# Designing a minibinder against PhzB 2

The target is phenazine biosynthesis protein PhzB 2 from Actinomycetes: MADITGIAETAQSAESAATFAESRGESELRASNRAIVEQYMNTRGQDRLRRHLLFTEDGTGGLWTTETGQPIVITGRDRLGDHGQWSLKCFPDWVWTNIEVFETQDPNHFWVECDGEGTIRFPDYPDGHYRNHFLHSFLFENGKIKRQREFMNPCEQFRALGITVPQVKRADIPT

The starting minibinder is: MLSDEELKEKFDEIRDMIQSGDSDEDYSEIYSDDFAKELKKLVDMALENGNYYGLFILLFILRI

The predicted pose of the binder on its target:
């Protein structure tokens, strides 16, 4: 099965061998991990209550786009599960859309570009509709998500809650 | 009525509680209607001062 490299003495064998950049084991790992990324991004409704099970026991999920510039990170699979219960209440109909998964040279590392939208509910705020554009990254360890990062425009979430966001005029900001 | 410095201290205490992961009881407290309403009061005070510092807590609680 892995003897393609042993016949690189012919032009066809050499060209065939040159088209494979990674081992078969790495390709299988990449495919398995990619399927988990797709499962994460396609999780809907009540299945979101089990999405944390895709993480390692000590895995992290977090938000990297904050107004302070400091990320806010949830550490631990069980804590991600607790957050997921609350998140389902706040976003009862959330969907990721226009999902594009990107592989990297590392079979354990992926990026996702997507959109997302749904109802947003938070106590004492009016119900709103939240839409945004997202980047997600996933780092795997032993077939589980070790680290997930979310990147988005926080101003869109503030607007969805009815929080006035200052308008930044691109032409007139002095240094 | 809290100053910007007092509000920052309260938001930092909440951040530390969330990120420390000390106990399930702490997480039970932040994932509740009572905490959400208290958080809104703090956020309203900060926004009245023109200060957006504590809004990262909203972003965290509302992370999907």
């Amino acid at each position: 099965m892995a003897d393609i490299t042993g016949i690189a003495e012919t032009a066809q064998s050499a060209e065939s061998a040159a088209t494979f950049a990674e081992s078969r084991g790495e390709s299988e790992l990449r495919a398995s991990n990619r399927a988990i990324v797709e499962q994460y991004m396609n999780t809907r409704g009540q299945d979101r209550l089990r999405r944390h099970l895709l993480f390692t026991e000590d895995g992290t999920g977090g938000l990297w786009t904050t107004e302070t510039g400091q990320p806010i990170v949830i550490t631990g699979r069980d804590r991600l599960g607790d957050h997921g219960q609350w998140s389902l209440k706040c976003f009862p109909d959330w969907v990721w859309t226009n999902i594009e998964v990107f592989e990297t040279q590392d079979p354990n590392h992926f990026w996702v570009e997507c959109d997302g939208e749904g109802t947003i509910r938070f106590p004492d705020y009016p119900d709103g509709h939240y839409r945004n554009h997202f980047l997600h990254s996933f780092l795997f360890e032993n077939g589980k998500i070790k680290r997930q990062r979310e990147f988005m425009n926080p101003c869109e979430q503030f607007r969805a809650l009815g929080i006035t966001v200052p308008q930044v005029k691109r032409a007139d900001i002095p240094t | 009525m809290l100053s910007d410095e007092e509000l920052k201290e309260k938001f930092d205490e909440i951040r530390d509680m969330i990120q420390s992961g000390d106990s399930d009881e702490d997480y039970s407290e932040i994932y509740s209607d009572d905490f959400a309403k208290e958080l809104k009061k703090l956020v309203d005070m900060a926004l009245e001062n023109g200060n957006y510092y504590g809004l990262f807590i909203l972003l965290f609680i509302l992370r999907i």

All structures and outcomes here are computed predictions, and none has been tested by experiment.

## p.Leu39Met + p.Phe60Gln + p.Arg63Ile

Should these mutations go into affinity maturation? No; they are predicted to weaken binding, so the starting design remains the running best. The binder shifts, with Met39 losing target Phe122 and Gln60 losing target Ile72 and Ile74. Ile63 finds the target's aromatic Phe91, Trp94 and Trp96, apparently too little compensation for the lost hydrophobic packing.

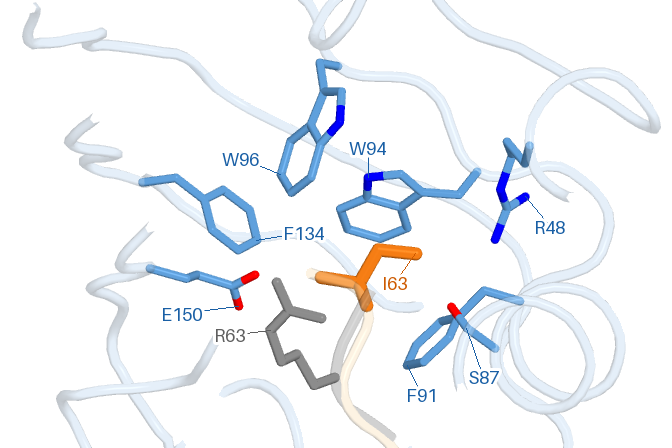
p.Arg63Ile near target Phe91, Trp94 and Trp96, with the old side chain gray, the new one orange and target residues blue. These views use one predicted model apiece and draw its polar contacts as dashes; some don't hold up in repeat predictions, and the text doesn't count them.

## p.Gln19Asn + p.Phe56Met + p.Leu62Ala

Is the predicted effect on affinity positive, negative or null? Positive, and this mutant becomes the running best. In the binder's first helix, Asn19 hydrogen-bonds to the target backbone at both Pro71 and Val73, where glutamine bonded only to Pro71. Flexible Met56 trades target Thr68 and Ile72 for Leu63 and Pro154. Ala62 sheds some packing but keeps its backbone bond to target Gln157. The smaller residues may let the binder seat better, though none can be credited alone.

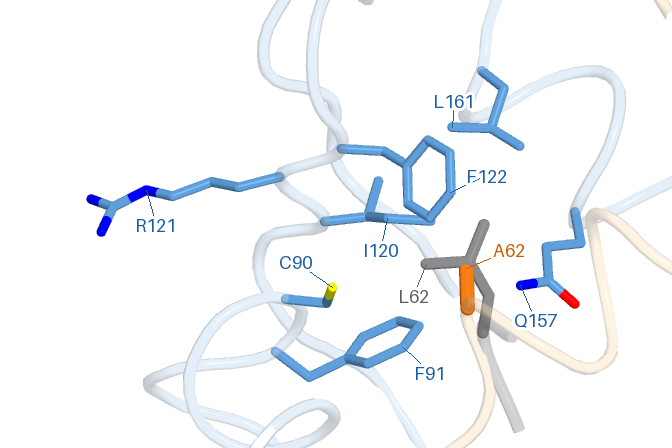
p.Leu62Ala beside target Phe91, Phe122 and Gln157.

## p.Tyr31Phe + p.Arg63Gly

True or false: this mutant and the running best are predicted to bind about equally? False; the mutant fares far worse, with no reliable binding arrangement. It removes the loop residue Tyr31's hydroxyl, which bonded to target His83, and Arg63's salt bridge to target Glu150. Without a trustworthy structure, neither loss can be named as the cause.

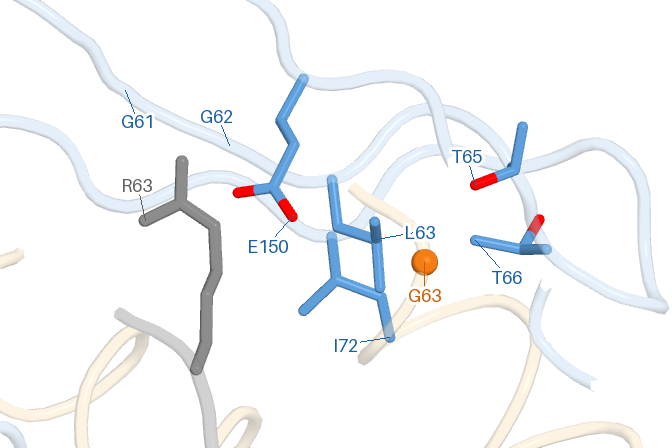
p.Arg63Gly overlaid on the earlier pose, near target Gly62 and Glu150.

## p.Tyr53Arg + p.Arg63Thr

Is this mutant expected to bind worse than the running best? Yes, much worse. The binder's Tyr53 rests against target Thr68, whereas arginine only grazes that loop. Thr63 keeps a backbone bond to target Ser87 but loses the links to Gln148 and Glu150. Losing the ring at 53 may contribute.

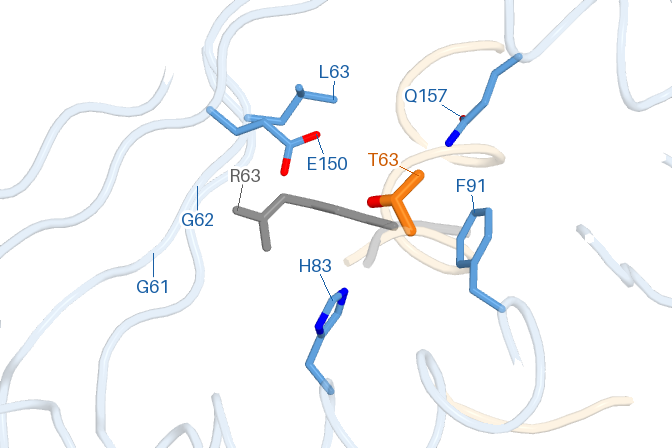
p.Arg63Thr near target His83, Phe91 and Glu150.

## p.Asn19His + p.Tyr27Phe + p.Lys40Arg + p.Tyr53Pro

Does this set belong in affinity maturation? No; predicted binding falls sharply, and the complex cannot be placed with confidence. The mutations alter the binder's contacts with target Pro71 and Val73 (position 19), Ile74 and Arg79 (27), Asp124 and Tyr125 (40), and Thr68 (53). Replacing Asn19's amide or stiffening the loop with proline could be responsible.

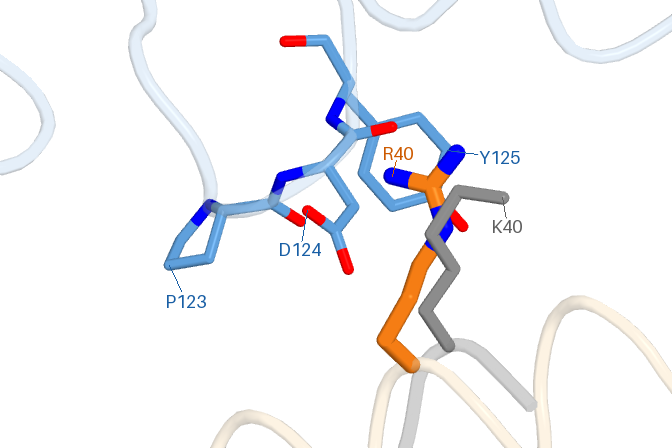
p.Lys40Arg overlaid on the earlier pose, beside target Pro123, Asp124 and Tyr125.

## p.Tyr27Val + p.Tyr52Glu

Is the computed change in affinity positive, negative or null? Strongly negative. Val27, in the binder's second helix, still touches target Arg79 but no longer reaches Ile74. Glu52 stays against target Pro166 but loses tyrosine's hydrogen bond to the Thr164 backbone. Both sites probably benefit from the reach of an aromatic ring.

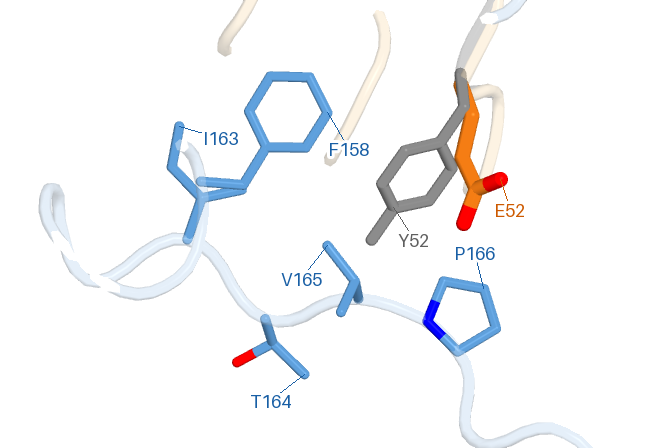
p.Tyr52Glu near target Thr164 and Pro166.

## p.Leu47Gln + p.Ile61Val

True or false: predicted binding matches that of the running best? False; it is far weaker. Polar Gln47 only brushes target Ile163, which leucine packed against. Val61 adds contacts with target Cys90 and Phe91 but loses the backbone bond to Trp86. The binder's Tyr52 also lets go of target Thr164, suggesting that this edge of the interface loosens.

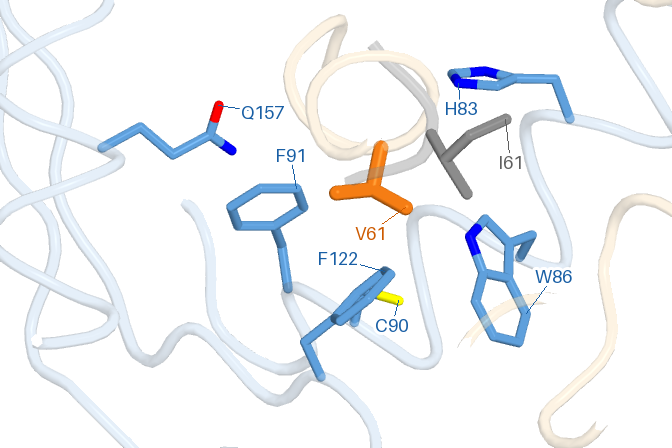
p.Ile61Val among target Trp86, Cys90, Phe91 and Phe122.

## p.Tyr27Phe + p.Asn49Arg

Does the model make this a worse binder than the running best? No, a better one, and it becomes the running best. Phe27 lies against target Ile74 and Arg79 just as tyrosine did, so the hydroxyl seems dispensable. Binder position 49 has no lasting target contact before or after. The contacts do not explain the gain.

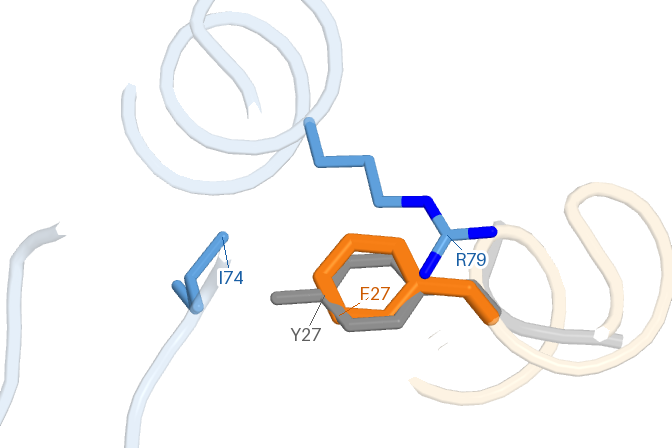
p.Tyr27Phe against target Ile74 and Arg79.

## p.Phe27Gln + p.Tyr31Arg + p.Ile61Phe + p.Arg63Tyr

Should these mutations go into affinity maturation? No; binding is predicted to suffer badly, and no dependable pose emerges. Polar side chains replace the binder's rings on target Ile74 and Trp86, while new rings appear at 61 and 63. Lost packing and crowding are both plausible.

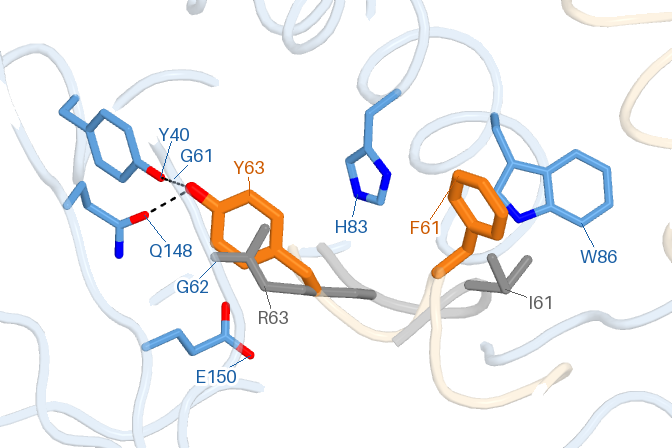
p.Arg63Tyr and p.Ile61Phe near target His83, Trp86 and Glu150.

## p.Asp16Glu + p.Asp24Gly + p.Tyr53Ile

Is the expected effect on affinity positive, negative or null? Negative, by a wide margin. Gly24 gives up aspartate's salt bridge to target Arg79, and glycine may also destabilize the binder's second helix. Ile53 scarcely meets target Thr68, so hydrophobicity alone does not seem to replace tyrosine. Position 16 had only a faint contact to lose, with target Gln70.

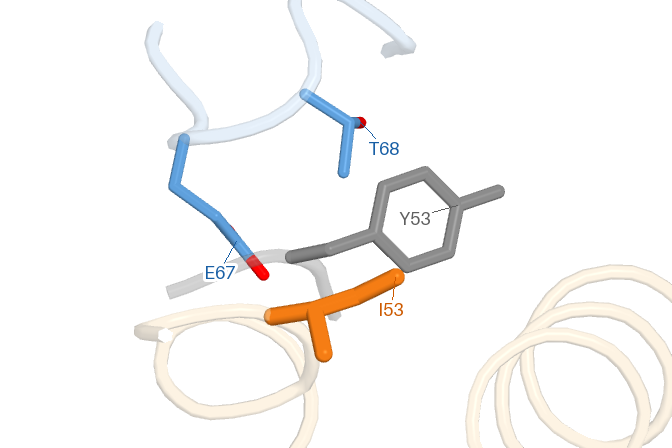
p.Tyr53Ile beside target Glu67 and Thr68.

## p.Gly21Arg + p.Tyr31Ile + p.Ser32Glu

True or false: this mutant is modelled to bind about as well as the running best? False; it does far worse, and its placement is uncertain. The binder's Gly21 bonded through its backbone to target Arg79, so arginine here may bring repulsion. Ile31 lacks the ring that covered target Asp82, His83 and Trp86, while Ser32 had hardly any contact.

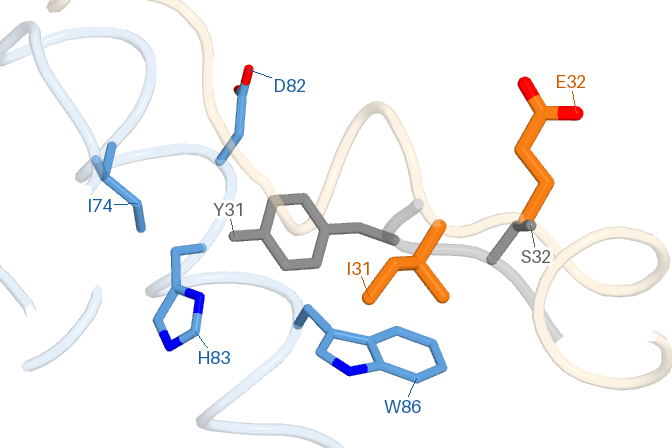
p.Tyr31Ile and p.Ser32Glu overlaid on the earlier pose, near target Asp82, His83 and Trp86.

## p.Asp33Glu + p.Phe60Val

Is predicted binding worse than for the running best? Yes, far worse. Glu33 keeps aspartate's charge yet loses both the salt bridge to target Lys89 and the contact with Pro123. Val60 still touches target Leu63 and Ile72 but misses Ile74, probably leaving this hydrophobic patch underfilled.

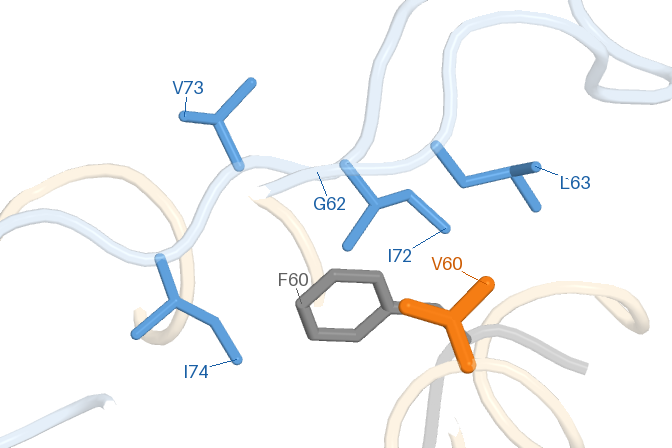
p.Phe60Val near target Leu63, Ile72 and Ile74.

## p.Asp22Gly + p.Leu55Ser + p.Ile64Lys

Are these mutations worth taking into affinity maturation? No; the predicted loss is large, with no credible bound structure. The binder's Leu55 sat on target Phe158, and Ile64 among Phe91, Trp94, Trp96 and Tyr130. Polar or charged replacements probably suit those surfaces poorly. Asp22 was only a marginal neighbor of target Arg79.

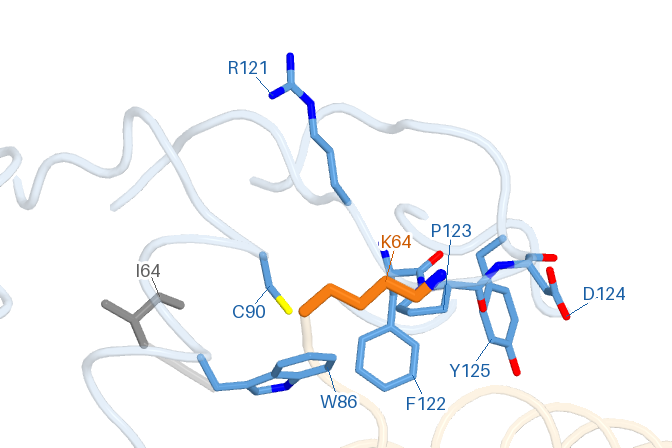
p.Ile64Lys overlaid on the earlier pose, with target Trp86, Phe122 and Tyr125.

## p.Tyr31Phe + p.Leu59Val

Is the predicted effect on affinity positive, negative or null? About null, so the running best stays. Phe31 loses the hydrogen bond to target His83 but preserves the packing, suggesting that the ring matters more than the hydroxyl. In the binder's last helix, Val59 gives up target Pro154 while retaining Met152, Gln157 and Phe158.

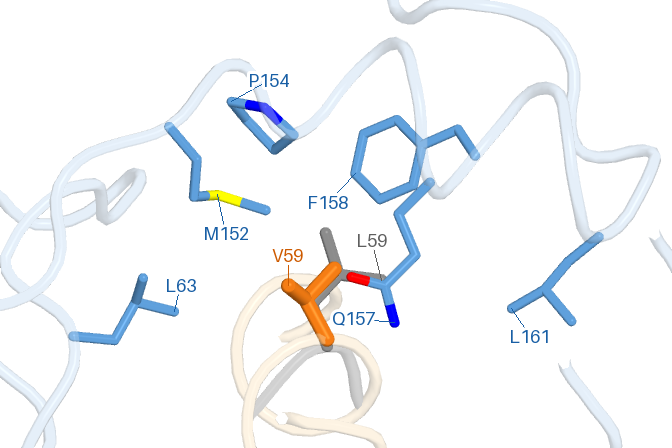
p.Leu59Val near target Met152, Pro154, Gln157 and Phe158.

## p.Ile18Phe + p.Tyr31Phe + p.Asp33Glu + p.Ala36Glu

True or false: computed binding is about equal to that of the running best? False; it is much poorer. Phe18 and Phe31 keep their predecessors' packing, but Glu33 loses its target contacts. Glu36 takes over the salt bridge to target Lys89 while losing Phe122, and the binder's Lys37 leaves target Pro123 and Asp124. A larger, charged residue at 36 may push the third helix away.

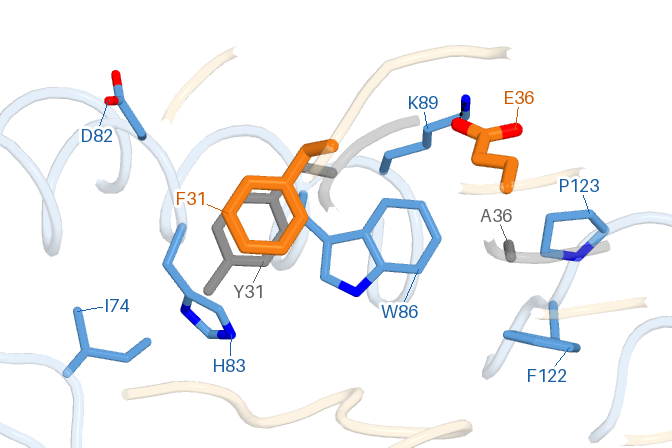
p.Tyr31Phe and p.Ala36Glu near target Trp86, Lys89 and Phe122.

## p.Asn19Lys + p.Phe27Met + p.Leu59Met + p.Phe60Trp

Is this mutant expected to bind worse than the running best? Yes, by a great deal. Lys19 loses asparagine's bonds to the target backbone, and Met27 loses target Ile74. Met59 trades target Met152 and Pro154 for Leu161. Trp60 no longer packs against target Leu63, Ile72 or Ile74, perhaps because it is too bulky.

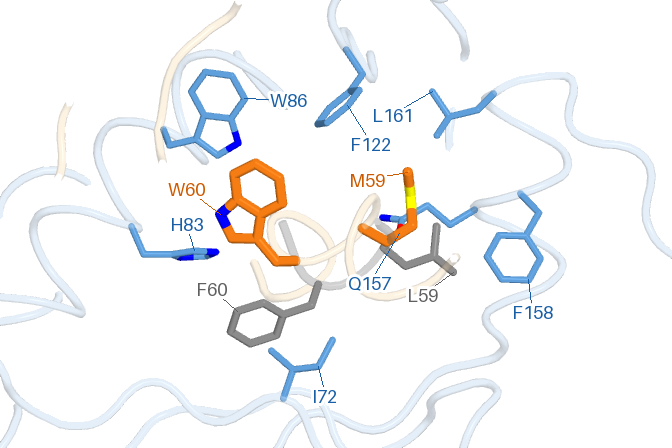
p.Phe60Trp and p.Leu59Met near target Ile72, His83 and Phe158.

## p.Arg63Gly + p.Ile64Pro

Should this pair go into affinity maturation? It is optional; predicted binding is about unchanged, and the running best stays. Gly63 loses all of arginine's side-chain contacts but keeps the backbone bond to target Ser87. Pro64 loses target Arg51 and Trp96 yet stays against Phe91, Trp94 and Tyr130. The Glu150 salt bridge therefore seems dispensable here.

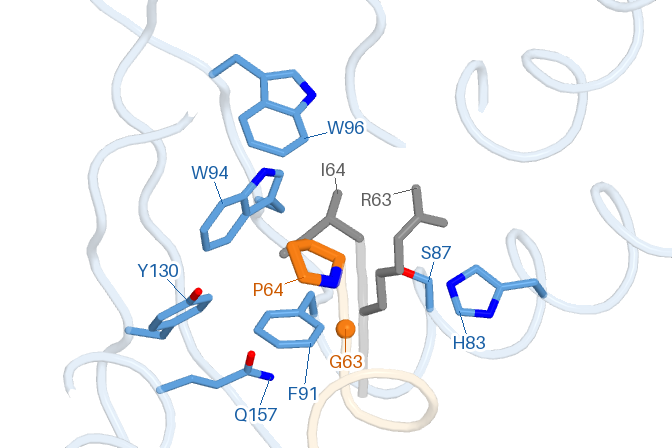
p.Ile64Pro and p.Arg63Gly near target Ser87, Phe91 and Trp94.

## p.Asp16Ser + p.Asn19Arg + p.Ser23Thr + p.Arg63Gln

Is the modelled effect on affinity positive, negative or null? Heavily negative. Gln63 preserves much of arginine's network, including a hydrogen bond to target Glu150, and binder positions 16 and 23 lose only faint contacts. Arg19, however, forfeits the bonds to target Pro71 and Val73, making it the likeliest cause.

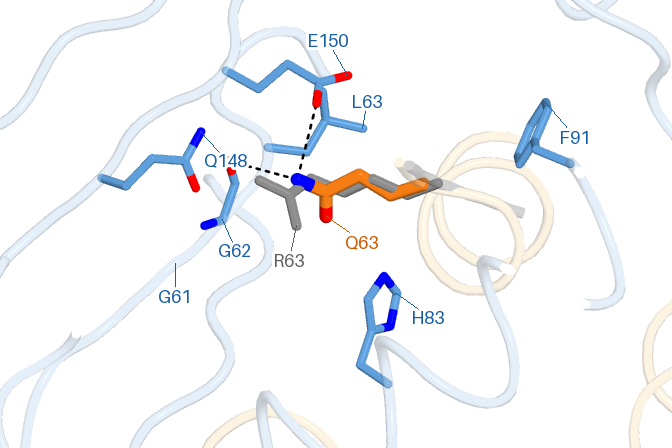
p.Arg63Gln near target Gly62, His83 and Glu150.

## p.Tyr31Phe + p.Met45Gln + p.Leu59Val + p.Arg63Gly

True or false: this mutant and the running best are predicted to bind about equally? False; the mutant does better and becomes the running best. Phe31 retains its packing, Val59 holds target Gln157 and Phe158, and Gly63 keeps its bond to target Ser87. Position 45 has no steady target contact either way. New hydrogen bonds from binder Ser28 to target Asp82 and from the Phe60 backbone to target His83 may help. Since p.Tyr31Phe + p.Arg63Gly fared badly in an earlier background, their effect appears to depend on the surrounding sequence.

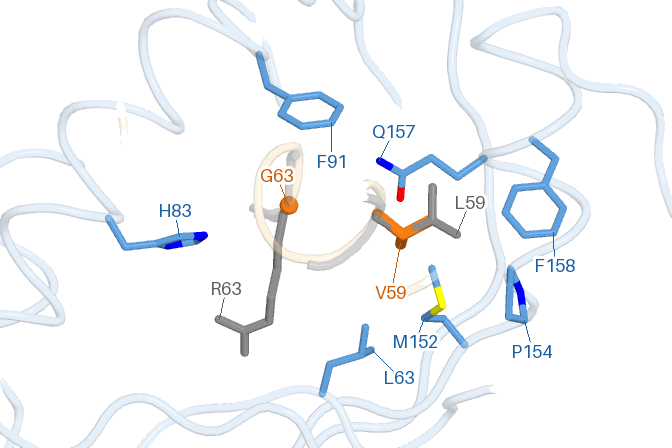
p.Arg63Gly and p.Leu59Val near target His83, Gln157 and Phe158.

## What the target wants

This last mutant is the best overall, with a confidently modelled interface and far better predicted binding than the start: MLSDEELKEKFDEIRDMINSGDSDEDFSEIFSDDFAKELKKLVDQALERGNYYGLMILVFIAGI

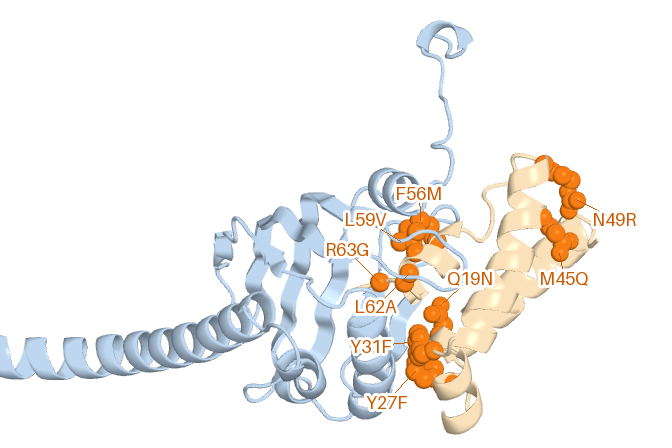
The final complex, with the target pale blue, the binder pale orange and side chains that differ from the start as orange spheres.

The predictions favor a hydrophobic final helix and tail on the binder. Leu55 and Val59 meet target Phe158, Met56 and Phe60 cover Leu63, Leu58 and Ile61 meet Phe122, and Ile64 sits among Phe91, Trp94 and Trp96. Small residues suffice at 62 and 63, where the backbone supplies hydrogen bonds.

Around this core, the favored binder has aromatic rings at 27, 31, 52 and 53, a small Ala36, and Leu47 against target Ile163. Its polar anchors include Asn19 on the target backbone, and Gly21 and Asp24 on target Arg79.

The predictions argue against long basic residues at 19, losing those rings, resizing Phe60, lengthening Asp33, and putting polar or charged side chains at 36, 47, 55 or 64. Every mutant carries several mutations, so these preferences are inferred from combinations.